The binder covers a largely helical face of the bacterial transcription antitermination protein NusB, where nonpolar and aromatic side chains lie among charged ones. All structures and binding changes here come from computer prediction, not from the bench.

Target sequence: MQEPLAPKQGRRTRGRKVTREERMETRGRARALQALYAADLRDLTQVKRIATTVFDDLAIDPAERLFASRLIATVADRGAVLDAALVEVTANWRLERLGAIERSVLRLAAAELAREETPVKVVLQEAVHLAERYGTERSARFVNGVLDAYARRLGRL

Starting design, a 66-residue minibinder: QLSTAELYVAIILFEYKDQGKIDSLDDEAIADSGAKFVDKALKKRNAKSGSLEEYKKLVKEALKKQ

Computed backbone of the complex, before any changes:
Amino acid sequence: MQEPLAPKQGRRTRGRKVTREERMETRGRARALQALYAADLRDLTQVKRIATTVFDDLAIDPAERLFASRLIATVADRGAVLDAALVEVTANWRLERLGAIERSVLRLAAAELAREETPVKVVLQEAVHLAERYGTERSARFVNGVLDAYARRLGRL
Amino acid sequence: QLSTAELYVAIILFEYKDQGKIDSLDDEAIADSGAKFVDKALKKRNAKSGSLEEYKKLVKEALKKQ
Repeated sequence: MQEPLAPKQGRRTRGRKVTREERMETRGRARALQALYAADLRDLTQVKRIATTVFDDLAIDPAERLFASRLIATVADRGAVLDAALVEVTANWRLERLGAIERSVLRLAAAELAREETPVKVVLQEAVHLAERYGTERSARFVNGVLDAYARRLGRL
Repeated sequence: QLSTAELYVAIILFEYKDQGKIDSLDDEAIADSGAKFVDKALKKRNAKSGSLEEYKKLVKEALKKQ
């Protein structure tokens, strides 16, 4: 089986414009994660309002903000259904027992999968990257296992 | 008062993780910088309800939870 490339490193070809866009999307996911994490600490039902505050106060790049805001809107609109589906694949686990980073990464990835605009393997790879960067290596392994099962349940793998 | 300040603490610590500063700066430097961010953000929103020292304490407490 050929391994899908991990998030592009961007140094192998003359595709710097593509690399810049991939970095923008990766950073946009990190921005959405930041907003989800902050909202989860307060009140997830306020995630749109909290995200607006976060993005304004950090003066983030407009392209990153646009990408992040689309993901946040999906979490806001469909979060309860997505949470329920995640609980079903986490066998004997409740989302509230997870670390906040793991929980937020799972919600973000489920939302991106629901949008059906990003290839499934890219969504999973980016989620593992987020969990590794902002959580721990153990977080990354857990997120990978949950999202693999989640995507298979959706018939997307 | 502190719920809004705690929000900005979470925001800035996440930003410092993104920048690699959590591992490269000592806790006192992080707390000083984070407190200034929180103070500035709350002043901008006319929501300042604590001192820089109180915000610094909140940042230090949040760092311990990591």

Changed residues always belong to the binder, and the partners they touch belong to the target.

The first round pairs Phe14Trp with Glu15Gly in the first helix. Phe14 nestles among Leu33, Gln34, Tyr37 and Tyr134, and Glu15 forms a salt bridge with Arg31. The pair seems to hurt predicted binding, and the variant has no reliable placement. Tryptophan may be too bulky, while glycine gives up the charge and tends to weaken a helix.

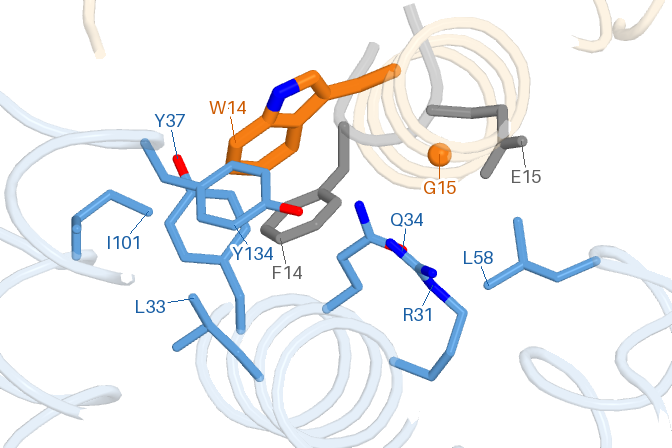
Phe14Trp and Glu15Gly near the target's Arg31, Tyr37 and Tyr134, with old side chains gray, new ones orange and target residues blue. Only one of the repeated predictions is pictured each time, with dashes for its possible hydrogen bonds; the text goes by what most predictions agree on, which may be fewer bonds.

Phe37Arg and Arg45Ser alter the second helix, where Phe37 leans on Leu58 and Arg45 pairs with Asp57. The call: predicted binding is down. The binding position becomes uncertain, plausibly because a charge replaces a nonpolar contact and serine cannot form the salt bridge.

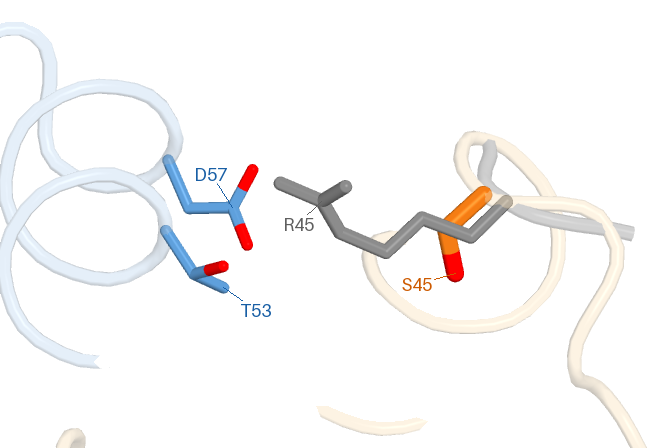
Arg45Ser overlaid on the earlier pose, by the target's Thr53 and Asp57.

Next come Leu2Asp, at a loop residue grazing Arg42, and Phe14Tyr, in the pocket by Tyr37. The predicted hold is far looser. No trustworthy pose emerges. The pocket may not accommodate a hydroxyl, though the new aspartate could also be responsible.

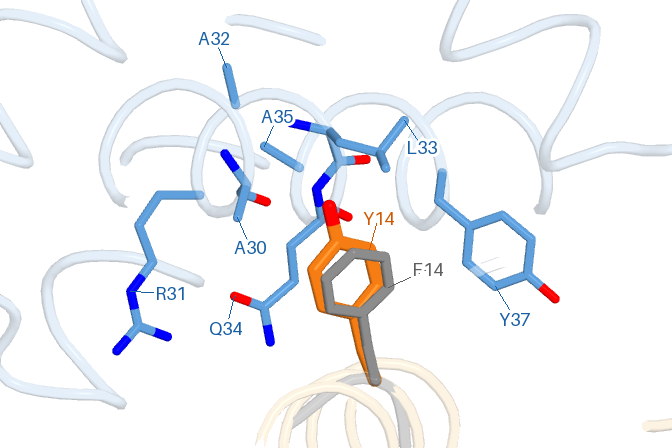
Phe14Tyr overlaid on the earlier pose, by the target's Leu33, Gln34 and Tyr37.

Tyr8Asn and Phe14Leu replace two first-helix rings: Tyr8 lies against Thr53 and Asp57, hydrogen bonding to the latter, and Phe14 occupies its pocket. They seem to hurt modelled binding badly. Placement is again unresolved, and the smaller side chains probably cover too little surface.

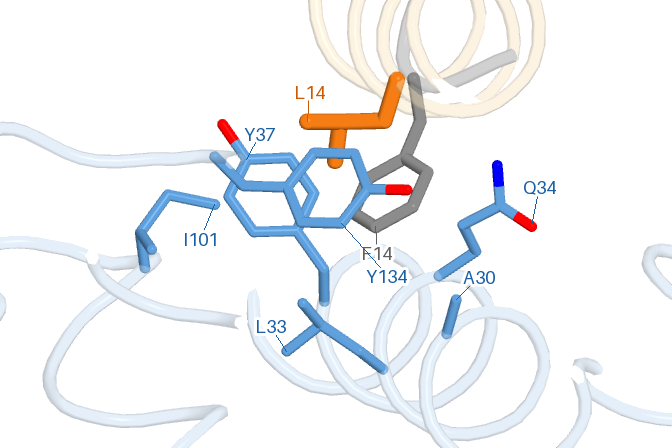
Phe14Leu among the target's Leu33, Gln34, Tyr37 and Tyr134.

Leu7Phe changes a first-helix residue that only brushes Ala38, Arg42 and Ile50, and Lys21Glu a loop residue with no lasting partner. Here the call is that predicted binding is sharply up, and this becomes the working design. Phe7 settles against Ala38, Leu41 and Arg42. The binder's Ile11, Phe14 and Glu15 also gain contact with Ala38, Ile101 and Leu58, respectively. The ring likely fills space that leucine left open, although Glu21, still without a partner, may contribute.

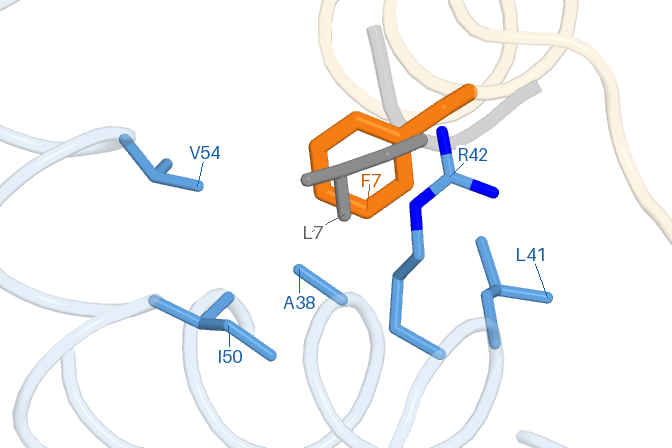
Leu7Phe with the target's Ala38, Leu41, Arg42, Ile50 and Val54.

Thr4Ile and Asp26Ser follow. Thr4, early in the first helix, skims Arg42, while Asp26 sits in a loop without steady contact. The computed grip is much looser. Ile4 still only skims Arg42. The binder's Ile11 gains a backbone hydrogen bond to Gln34 but leaves Ala38, Phe7 leaves Leu41, and Leu2 loses its backbone bond to Arg42. Either change might unsettle the helix.

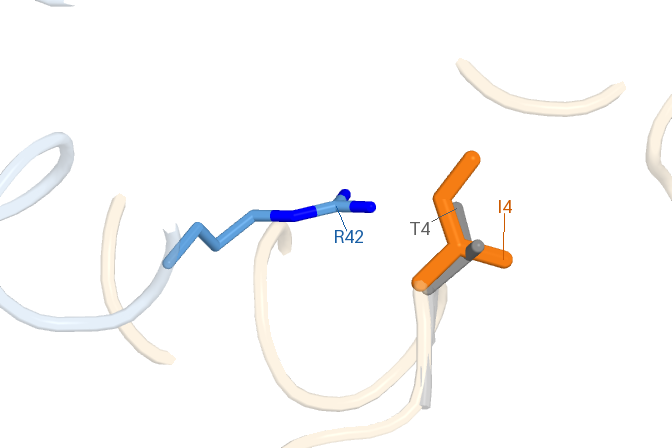
Thr4Ile beside the target's Arg42.

Tyr16Ile and Ser33Thr, one in each interface helix, replace residues that make no consistent target contact. They appear to hurt predicted binding. Neither finds a partner, but the binder moves: its Phe7 trades Leu41 for Ile50, and Leu2 again loses the bond to Arg42. The effect is presumably indirect, as beta-branched side chains often suit helices poorly.

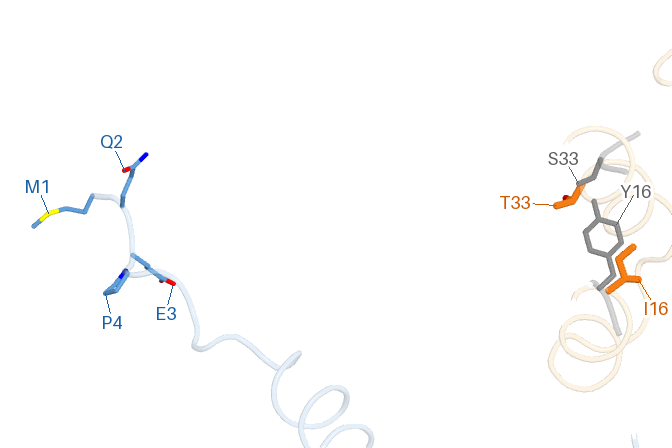
Ser33Thr and Tyr16Ile with the target's Met1, Gln2, Glu3 and Pro4.

Leu2Val and Gly50Val are both in loops. Leu2 rests on Leu41 and bonds through its backbone to Arg42, whereas Gly50 has no regular partner. The verdict: predicted binding is up, and both changes join the working design. Val2 keeps only Leu41, and Val50 stays off the target. In a shifted pose, the binder's Thr4 hydrogen bonds to Arg42, Ala10 meets Tyr37, and Phe7 exchanges Leu41 for Ile50, while Asp18 loses a backbone bond to Arg133. This reseating may explain the gain, but neither change can be credited alone.

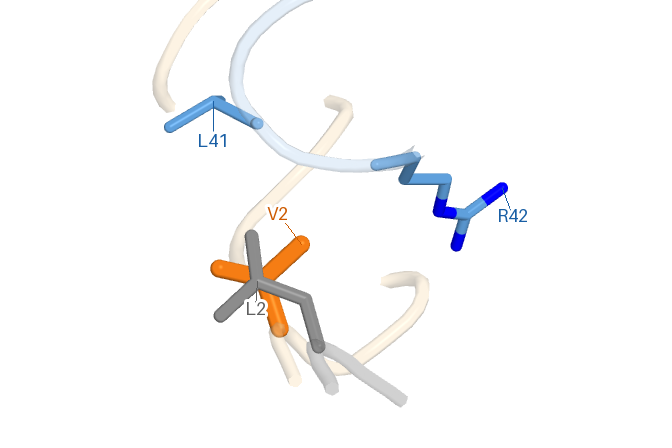
Leu2Val beside the target's Leu41 and Arg42.

Ala10Ile enlarges the first-helix residue against Tyr37, alongside Asp26Ser in the noncontacting loop. The predicted hold is far weaker. Ile10 reaches Leu41 too, but the binder's Ile11 loses Ala38, Phe14 loses Ile101, and Asp18 no longer lies against Tyr134. The extra bulk may prop the helix up, though Asp26Ser has now accompanied two large drops.

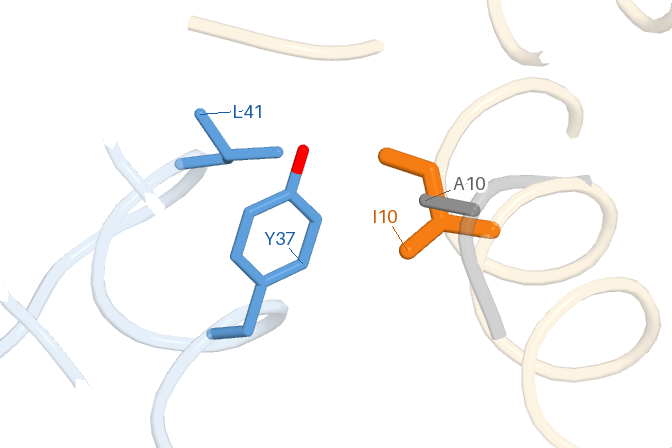
Ala10Ile against the target's Tyr37 and Leu41.

Val2Phe and Thr4Ser alter the residues touching Leu41 and hydrogen bonding to Arg42. They seem very harmful to predicted binding. Both interactions survive, and the pose moves so that the binder's Phe37 meets the target's Leu5 and Ala6. The contacts leave the drop unexplained.

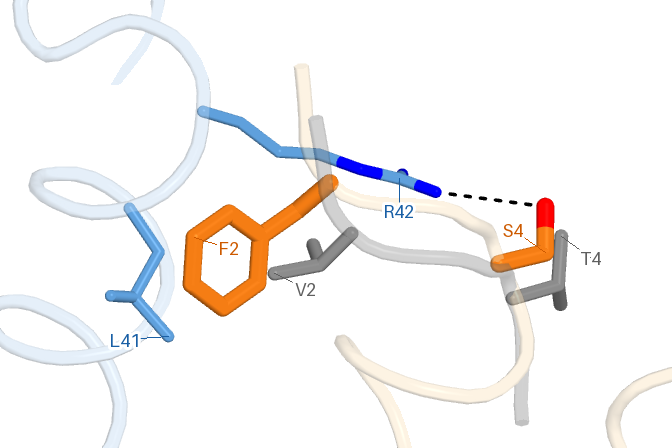
Val2Phe and Thr4Ser with the target's Leu41 and Arg42.

Ile12Phe, in the first helix, and Ser24Ala, in a loop, replace residues lacking stable partners. The call: modelled binding is steeply down. Neither new residue engages the target, yet the binder's Ile11 loses Ala38, and its terminal Gln66 loses the contacts with Tyr37 and Ile101 that it makes in the working design. A disturbance of the binder's own fold is possible.

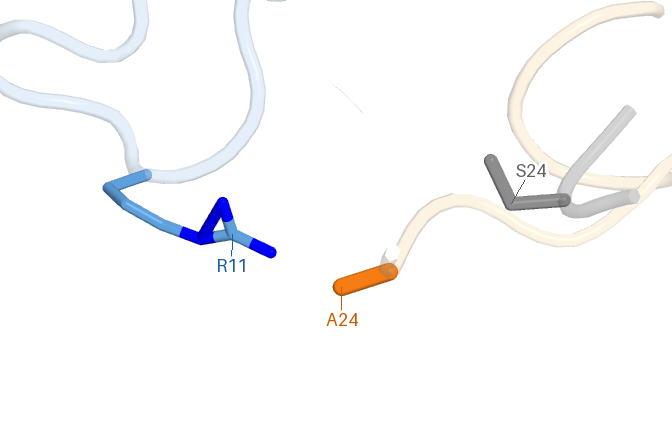
Ser24Ala near the target's Arg11, with the old binder overlaid on the new pose.

Ala10Ile, facing Tyr37, returns with Lys17Val. Lys17, late in the first helix, lies along Tyr134 and hydrogen bonds to its backbone. The computed hold is much looser. Ile10 again adds Leu41, and Val17 touches Arg133 and Tyr134 without the hydrogen bond. The binder's Phe14 again loses Ile101, and Gln66 disengages. Crowding at position 10 and the missing amine could both matter.

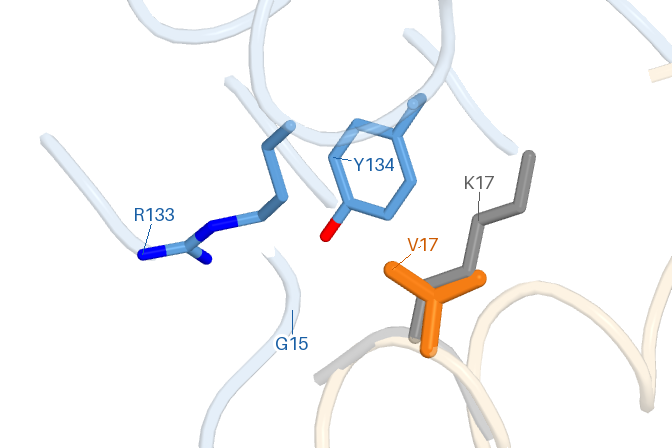
Lys17Val with the target's Arg133 and Tyr134.

Lys17Ser shortens that partner of Tyr134, and Asp27Glu lengthens a loop residue with no steady contact. Together they look very damaging to predicted binding. Ser17 still touches Tyr134 but makes no bond to its backbone, probably for lack of reach. Glu27 finds no partner, and the binder's Gln66 lets go.

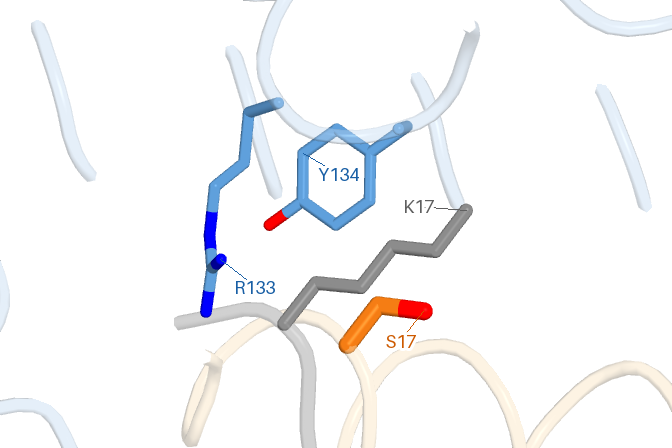
Lys17Ser with the target's Arg133 and Tyr134.

Val2Ile changes the contact with Leu41, and Phe14Ala the residue enclosed by Leu33, Gln34, Tyr37, Ile101 and Tyr134. The call is a large fall in predicted binding. No dependable pose remains. An emptied pocket seems a likelier cause than the added carbon at position 2.

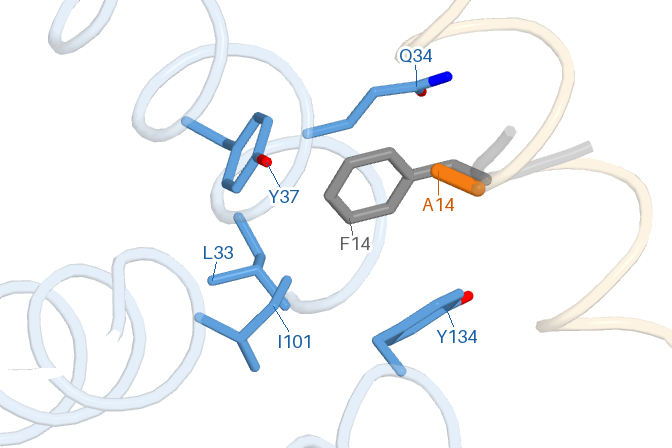
Phe14Ala overlaid on the earlier pose, among the target's Leu33, Tyr37, Ile101 and Tyr134.

Phe14Met and Lys17Met replace the pocket ring and the lysine bonded to Tyr134. The expected grip is far looser. Met14 keeps all of the ring's partners, while Met17 touches Tyr134 without hydrogen bonding. The binder's Ala10 leaves Tyr37, and Gln66 detaches. Methionine apparently has the reach, but may lack the flat shape wanted at 14 and cannot supply the donor at 17.

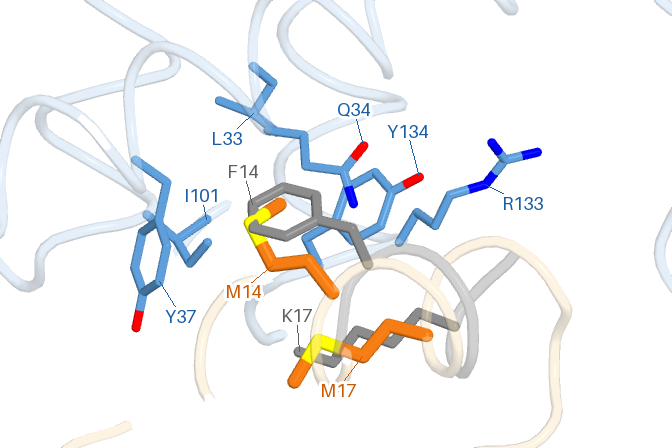
Phe14Met and Lys17Met with the target's Leu33, Tyr37, Ile101 and Tyr134.

Phe14Lys and Arg45Tyr act on the same pocket and on the salt bridge to Asp57. They seem to hurt predicted binding severely. The variant cannot be placed with confidence, perhaps because it puts a charge into a mostly nonpolar site while removing one from beside an acid.

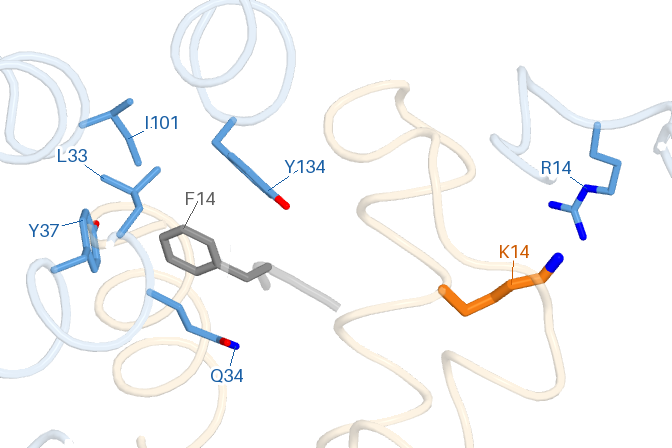
Phe14Lys overlaid on the earlier pose, among the target's Leu33, Tyr37, Ile101 and Tyr134.

Tyr8Leu and Asp18Val replace polar first-helix residues. Tyr8 touches and hydrogen bonds to Asp57. Asp18 forms salt bridges with Arg27 and Arg133 and a hydrogen bond with Tyr134. The verdict: computed binding is far down. Leu8 has no lasting contact, and Val18 merely grazes Arg133 and Tyr134. The binder slides, its Val2, Phe7 and Phe14 losing Leu41, Ile50 and Ile101, respectively. The polar bonds probably helped keep the helix aligned.

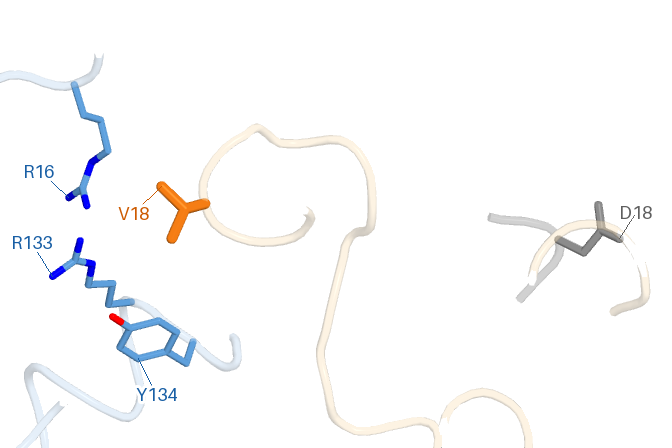
Asp18Val near the target's Arg133 and Tyr134, with the old binder overlaid on the new pose.

Phe7Met swaps the ring touching Ala38, Arg42, Ile50 and Val54, and Ala10Leu enlarges the residue against Tyr37. The predicted hold is much looser. Met7 retains only Ala38 and Arg42, while Leu10 adds Leu41. As the pose shifts, the binder's Val2 gains Arg42, but Asp18 loses Arg27 and Gln66 disengages. An underfilled site at 7 and crowding at 10 are both plausible.

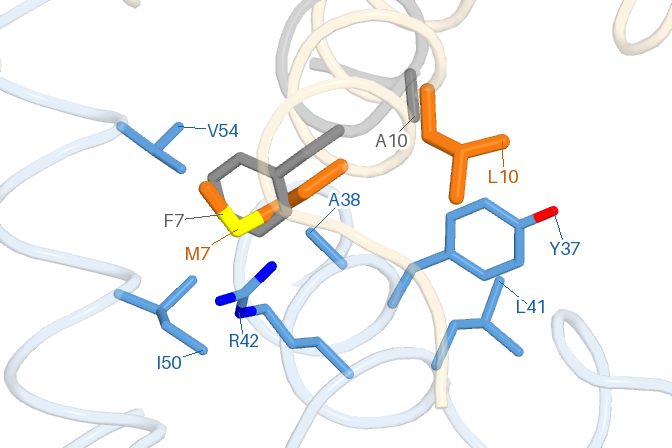
Phe7Met and Ala10Leu with the target's Tyr37, Ala38, Leu41, Ile50 and Val54.

The best design carries Leu2Val, Leu7Phe, Lys21Glu and Gly50Val. It is predicted to bind far better than the start, with a confidently modelled interface.

Final sequence: QVSTAEFYVAIILFEYKDQGEIDSLDDEAIADSGAKFVDKALKKRNAKSVSLEEYKKLVKEALKKQ

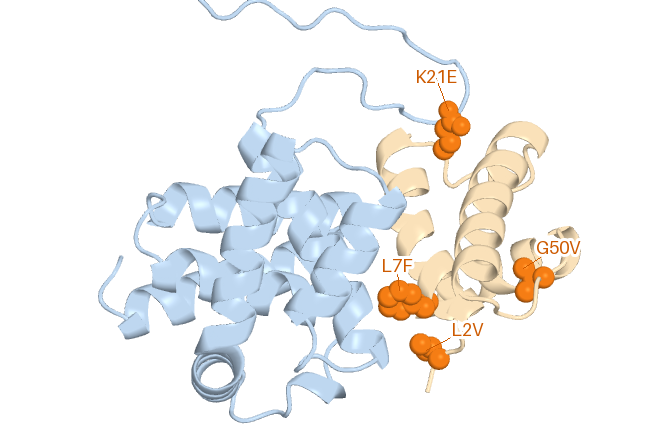
The final complex, with the target pale blue, the binder pale orange and side chains that differ from the start as orange spheres.

Because every change came in a pair, the preferences at single positions are inferences. The predictions favor a first helix with a nonpolar center: Phe7 over the target's Ala38, Ile50 and Val54, Ile11 against Val54 and Leu58, and Phe14 in the pocket between Tyr37 and Tyr134. Between them, position 10 appears to need a small residue such as alanine.

Around that center, the predictions favor polar partners. The binder's Thr4 bonds to Arg42, Tyr8 to Asp57, and Lys17 to the backbone of Tyr134. Its acids Glu15 and Asp18 face Arg31 and the Arg27 and Arg133 pair, respectively. On the second helix, Phe37 covers Leu58, and the basic Lys44 and Arg45 meet Asp57. They argue against replacing Phe14, enlarging Ala10, stripping the polar groups from positions 8, 17, 18 or 45, or assuming that residues outside the interface are free to change.